Side-chain replacements in a minibinder against a Bacillales Appr-1-p processing protein

The target was the Appr-1-p processing protein from Bacillales.

Target sequence: MINLIKIVEGDLLKATEDIIGHQVNCRGVMGSGVAAQIKRRYPAAFYQYSAMCEFLGSTALGVCQVVEVSKVKYVANLFGQNEYGRGIQHTDYDALHLALESLYKRAKRDGLSVALPYKLGSDRGGGDWDVVYKIIDKVFKNYEVTLYKLG

Starting minibinder sequence: MKIKGVPKGSLGITFLVDPKKGEVKIYFAVEVNDPEKFKKRVKKHAKENKERFIEYLKKLFPDEDVKDVEFIAKSEDEVVEELKKELK

The two are predicted to dock like this:
Amino acid sequence: MINLIKIVEGDLLKATEDIIGHQVNCRGVMGSGVAAQIKRRYPAAFYQYSAMCEFLGSTALGVCQVVEVSKVKYVANLFGQNEYGRGIQHTDYDALHLALESLYKRAKRDGLSVALPYKLGSDRGGGDWDVVYKIIDKVFKNYEVTLYKLG
Amino acid sequence: MKIKGVPKGSLGITFLVDPKKGEVKIYFAVEVNDPEKFKKRVKKHAKENKERFIEYLKKLFPDEDVKDVEFIAKSEDEVVEELKKELK
């Protein structure tokens, strides 16, 4: 089976793809890892995410929120977990799957390229990367997606 | 009708304020797989927390006499079209 997932070594924040996606919680915190870097680099993405959490809370679970952060760049907040914290799994595989499907549909509709972090939902979110990778592969089976892995 | 909270190039969350009636519509421009189920969940959430959201909106818009709130979840394209109609 030919796989359209492209894995590159590099900084996700320097990705040239049109959309940078990352998993977020429904609690309004971008406190560490990729999320903290996105908050610093693209504060508009955080402000929209924070408002979504304030008004919807856990109702946002499974949503993909796409924020235009410049004329040539979007950030996709993938509501794949309700809570956050270290040491246990917070990634909701069904929610992340739904959010990724919505990302795929938006990207395909507008002809936009997609970058995601390697180990999406598996580092801070505590999910099993083999499970999440299979979800990405299934969702993007007909559309290229690039995973950025820091060396 | 007043539009508040529409950032340049993004329609993520938009407040449409009717100052005569004190009614605020909050538009959530989102993409979801089951729009009807999501709309029901969003409406239930708003109803169950209405007083909390009215108090929050009074702080956010202190010059408005906020009396009611409605949550509207639609795709970005649908939000753009609906807001164009509300402003004409």

All structures described here, and all judgments of whether a replacement strengthened, weakened or maintained binding, came from computation rather than measurement.

The first variant carried I13→V in the binder's second strand, and predicted affinity rose. Isoleucine had touched target A51 and M52, whereas valine touched A51 and kept the backbone hydrogen bond to target Q48. Elsewhere, binder E31 gained a salt bridge to target R106, V32 met target V63, and N33 formed a hydrogen bond to target S102. The smaller side chain may have let the binder settle more closely. This variant became the baseline.

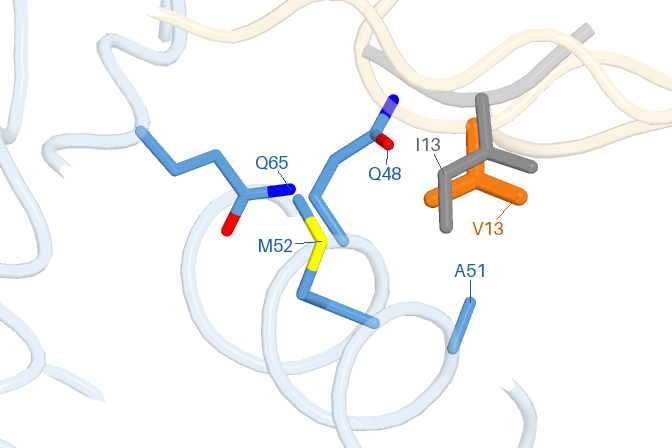
I13→V with target Q48, A51, M52 and Q65, showing the old side chain in gray, the new one in orange and target residues in blue. Throughout, dashed lines are the polar contacts of just the one model drawn; some don't hold up in repeat predictions, and the text doesn't count them.

E31→L, in a binder loop, left predicted affinity essentially unchanged. Both residues formed a backbone-to-backbone hydrogen bond with target C64 and lay against C64 and R106. Leucine gave up the salt bridge to R106 but added contact with target S102, while binder N33 lost its hydrogen bond to S102. Nonpolar contact may have offset the lost polar interactions. The baseline kept E31.

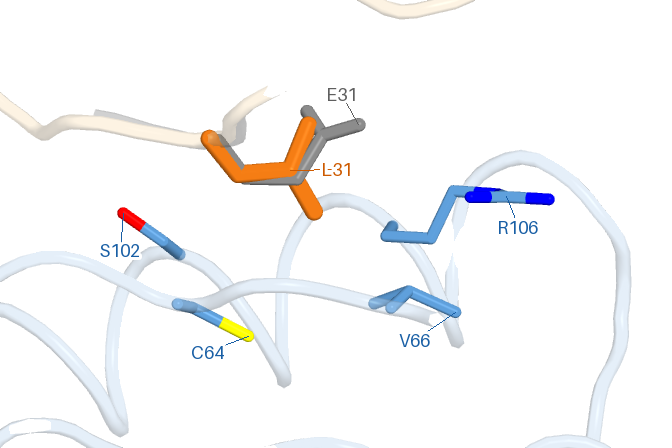
E31→L with target C64, V66, S102 and R106.

In the same loop, N33→H was expected to make little difference and was not adopted. Like asparagine, histidine rested against target L98 and hydrogen-bonded to E101, but it made no bond to S102, which suggested that this bond contributed little.

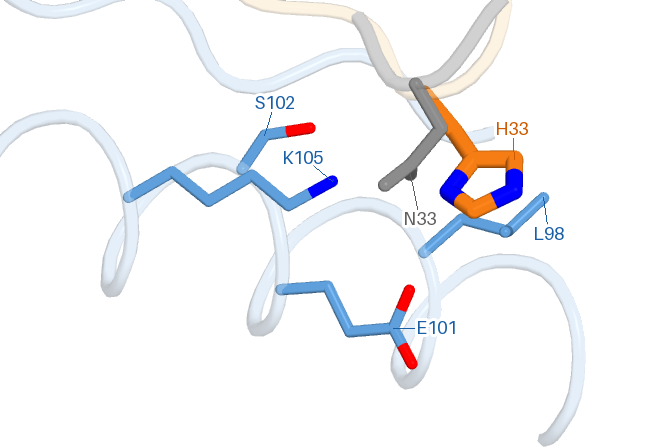
N33→H with target L98, E101, S102 and K105.

Predicted affinity rose with E76→P, in the binder's second helix. Glutamate had formed a salt bridge with target R106, which proline only grazed, and binder F28 gained contact with target M52. These contacts did not readily explain the gain, although proline restricts the backbone and may have steadied this part of the binder. The baseline now carried I13→V/E76→P.

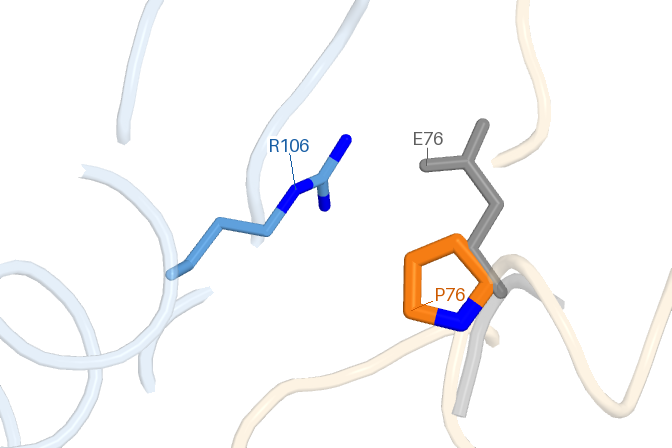
E76→P with target R106.

The loop replacement V32→H was expected to hurt. Histidine lay against target V63, as valine had, and binder N33 gained a backbone hydrogen bond to target S102. No lost contact accounted for the decline, but a larger, polar ring was plausibly a poorer partner for the nonpolar V63. Valine was retained.

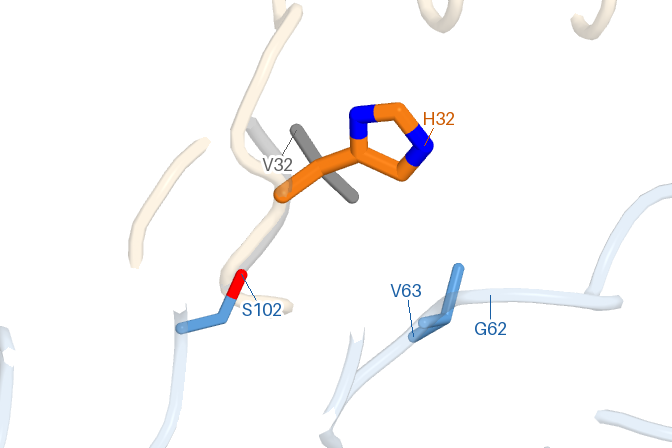
V32→H with target G62, V63 and S102.

With E31→A, predicted affinity fell sharply. Alanine preserved the backbone pairing with target C64 and made a backbone hydrogen bond to S102, but glutamate's side-chain contacts with S102 and R106 disappeared, including the salt bridge. Binder F28 also lost contact with target M52. Since leucine had been tolerated here, the likely problem was the missing side-chain bulk more than the missing charge. The variant was set aside.

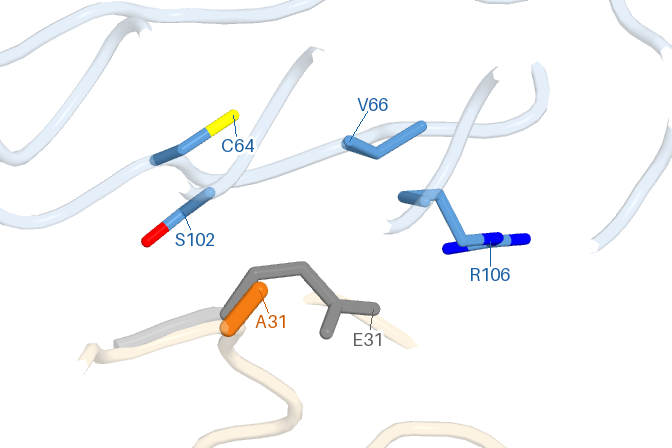
E31→A with target C64, V66, S102 and R106.

G12→Q, in the loop preceding the binder's second strand, lowered predicted affinity and was not kept. Glycine had only brushed target Q48 and Q65, whereas glutamine lay against Q48 and V67 and hydrogen-bonded to the backbone of V66. Target S102 gained a hydrogen bond from the binder's E31 backbone and lost the one from N33. The added contacts did not explain the result; the loop may have needed the small size or backbone freedom of glycine.

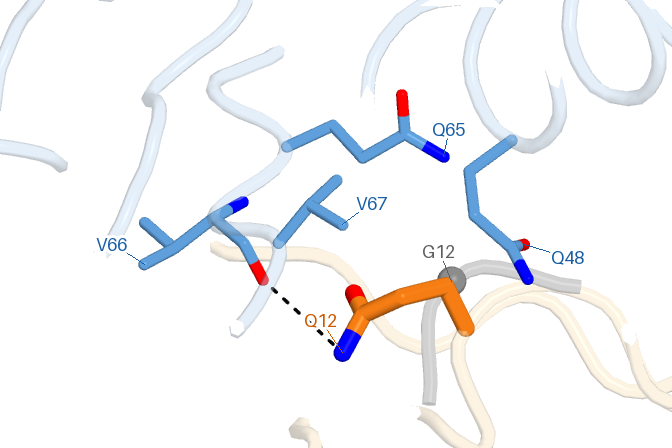
G12→Q with target Q48, Q65, V66 and V67.

The strand replacement V13→H was expected to hurt considerably. In the current baseline, valine touched both A51 and M52 of the target and made the backbone hydrogen bond to Q48. Histidine kept only the contact with A51, and binder L57 lost contact with target F55. Together with the earlier preference for valine over isoleucine, this suggested a tight site suited to a compact nonpolar residue. V13 remained.

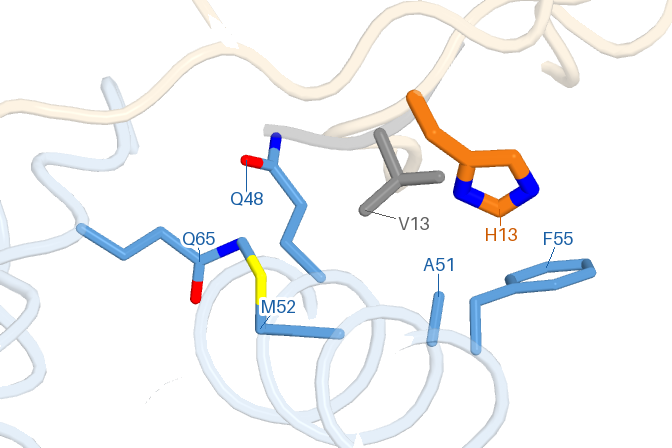
V13→H with target Q48, A51, M52, F55 and Q65.

Predicted affinity fell when F28→I was introduced into the binder's third strand. Phenylalanine had spanned target M52, F55 and L56, while isoleucine reached M52 and L56 but missed F55. Binder V13 and V30 also lost contact with M52, and E31 lost its backbone pairing with target C64. The aromatic ring thus appeared both to cover the nonpolar face of the target helix and to position its neighbours. It stayed in the baseline.

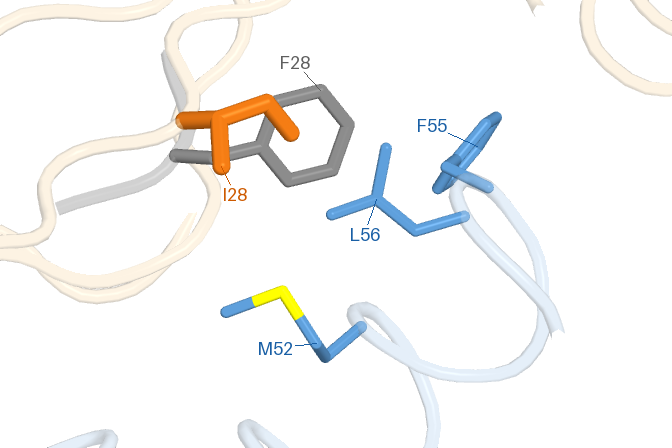
F28→I with target M52, F55 and L56.

F15→I, in the binder's second strand, had no appreciable effect on predicted affinity. Either side chain lay against target F55, although binder F28 no longer touched target M52 in the variant. An aliphatic group apparently served about as well as a ring at this position. The baseline was unchanged.

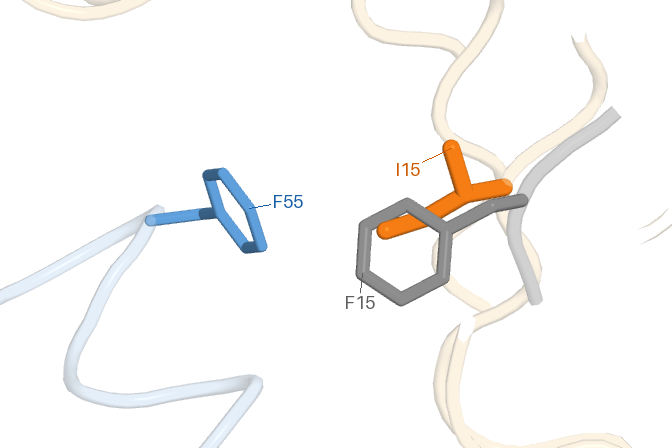
F15→I with target F55.

For the binder loop replacement V30→F, predicted affinity fell steeply. Valine had contacted both M52 and V63 of the target, but phenylalanine contacted only V63. Binder F28 lost M52 as well, and E31 lost its backbone pairing with target C64 and its close contact with R106, gaining a backbone hydrogen bond to S102. The ring was probably too large for the site and displaced the loop. It was not carried forward.

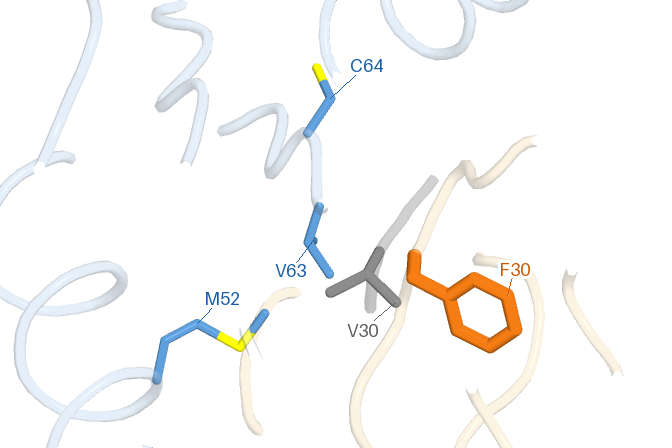
V30→F with target M52, V63 and C64.

F71→V, in the binder's fourth strand, was expected to hurt and was discarded. Phenylalanine had rested against target F55 and L56, whereas valine made no persistent contact with the target, presumably because it was too short. New hydrogen bonds from the binder's E31 backbone to target S102, and from binder R52 to the backbone of target E54, apparently did not compensate.

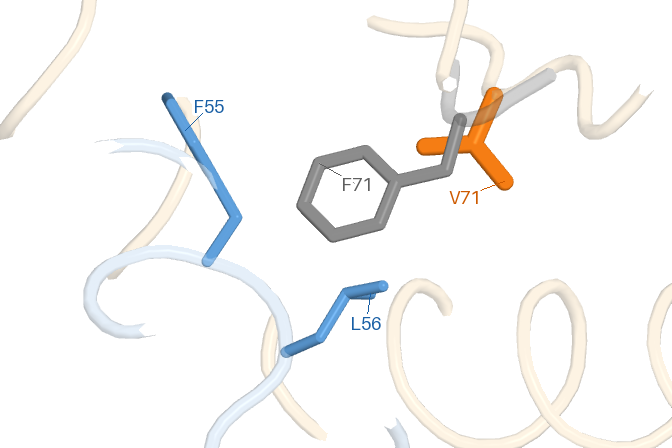
F71→V with target F55 and L56.

Predicted affinity held steady with N33→S. Asparagine in this binder loop had touched target L98 and hydrogen-bonded to the L98 backbone, E101 and S102. Serine made only a backbone hydrogen bond to S102. As with histidine, the result suggested that these polar contacts added little net benefit, perhaps because water could substitute for them. The baseline kept N33.

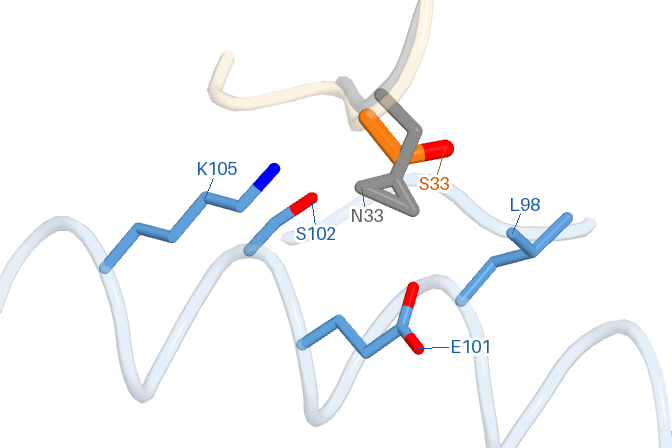
N33→S with target L98, E101, S102 and K105.

R52→K, in the binder's first helix, was expected neither to help nor to hurt. The arginine had formed a salt bridge with target E54 in the starting design but made only marginal contact with it in the current baseline. Lysine had no stable target contact, so there was probably little to lose. Arginine was left in place.

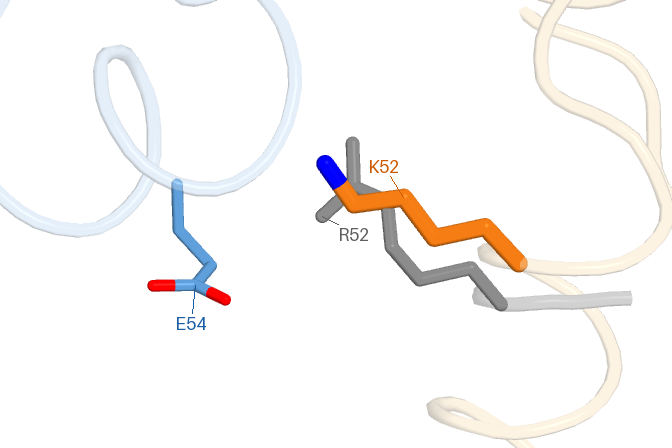
R52→K with target E54.

E31→L was tried again, now on the I13→V/E76→P baseline, and predicted affinity rose. Leucine retained the backbone pairing with target C64 and lay against C64 and R106, giving up glutamate's salt bridge and its contact with S102. Binder D77 gained a salt bridge to R106, while the binder's F28 lost contact with target M52 and its N33 lost the hydrogen bond to S102. The same replacement had been neutral when E76 was present. One interpretation is that, with both glutamates gone, R106 could pair with D77 while leucine supplied nonpolar contact. The baseline became I13→V/E31→L/E76→P.

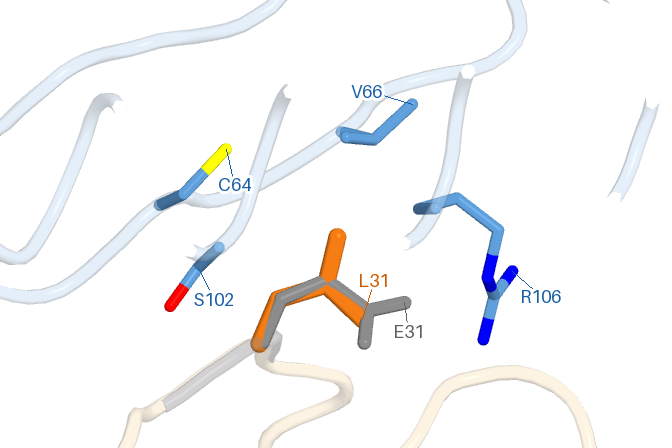
E31→L with target C64, V66, S102 and R106.

The binder loop replacement P7→F left predicted affinity about where it was. Proline had skimmed target Q48, and phenylalanine instead lay against target A44. This contact, away from the main nonpolar patch, seemed to offer no net advantage, and P7 was retained.

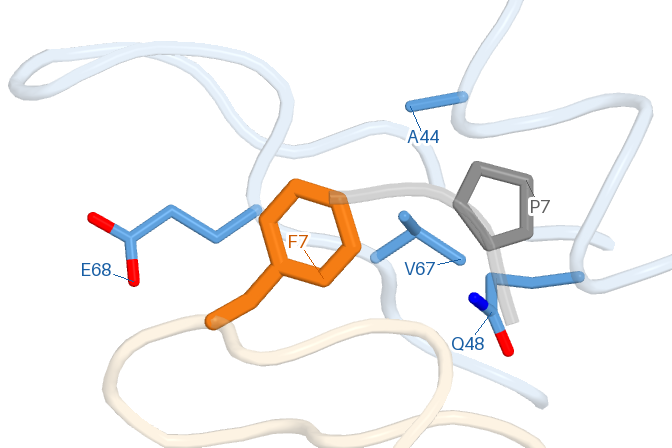
P7→F with target A44, Q48, V67 and E68, with the old binder superimposed on the new pose.

The best design overall was I13→V/E31→L/E76→P. Its predicted affinity was far higher than that of the starting design, and its interface was modelled with confidence.

Final minibinder sequence: MKIKGVPKGSLGVTFLVDPKKGEVKIYFAVLVNDPEKFKKRVKKHAKENKERFIEYLKKLFPDEDVKDVEFIAKSPDEVVEELKKELK

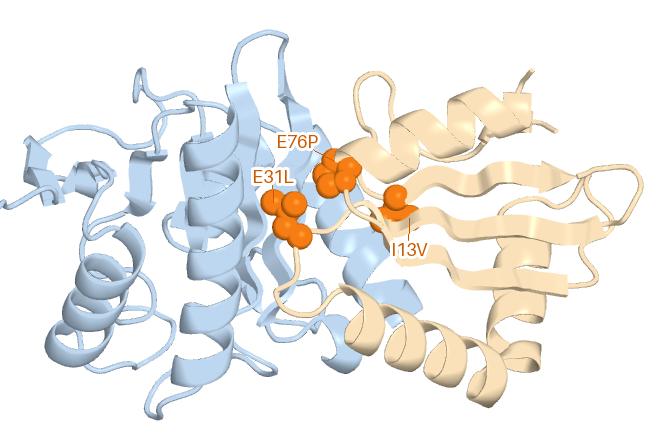
The whole final complex, with the target in pale blue, the binder in pale orange and side chains that differ from the start as orange spheres.

Overall, the predictions favored nonpolar coverage of target M52, F55, L56 and V63, together with backbone hydrogen bonds to target Q48 and C64. On the binder, this meant aromatic rings at 28 and 71 to reach F55 and L56, compact valines at 13, 30 and 32, and glycine at 12. Position 31 needed a side chain long enough to reach target R106, with leucine preferred once proline occupied 76, while D77 supplied an acidic partner for target R106 and R109. Positions 7, 15, 33 and 52 tolerated the replacements tried. The predictions argued against enlarging residues 12, 13, 30 or 32, trading the rings at 28 or 71 for smaller aliphatic groups, and trimming residue 31 to alanine. They favored a close fit over simply adding hydrogen bonds or salt bridges.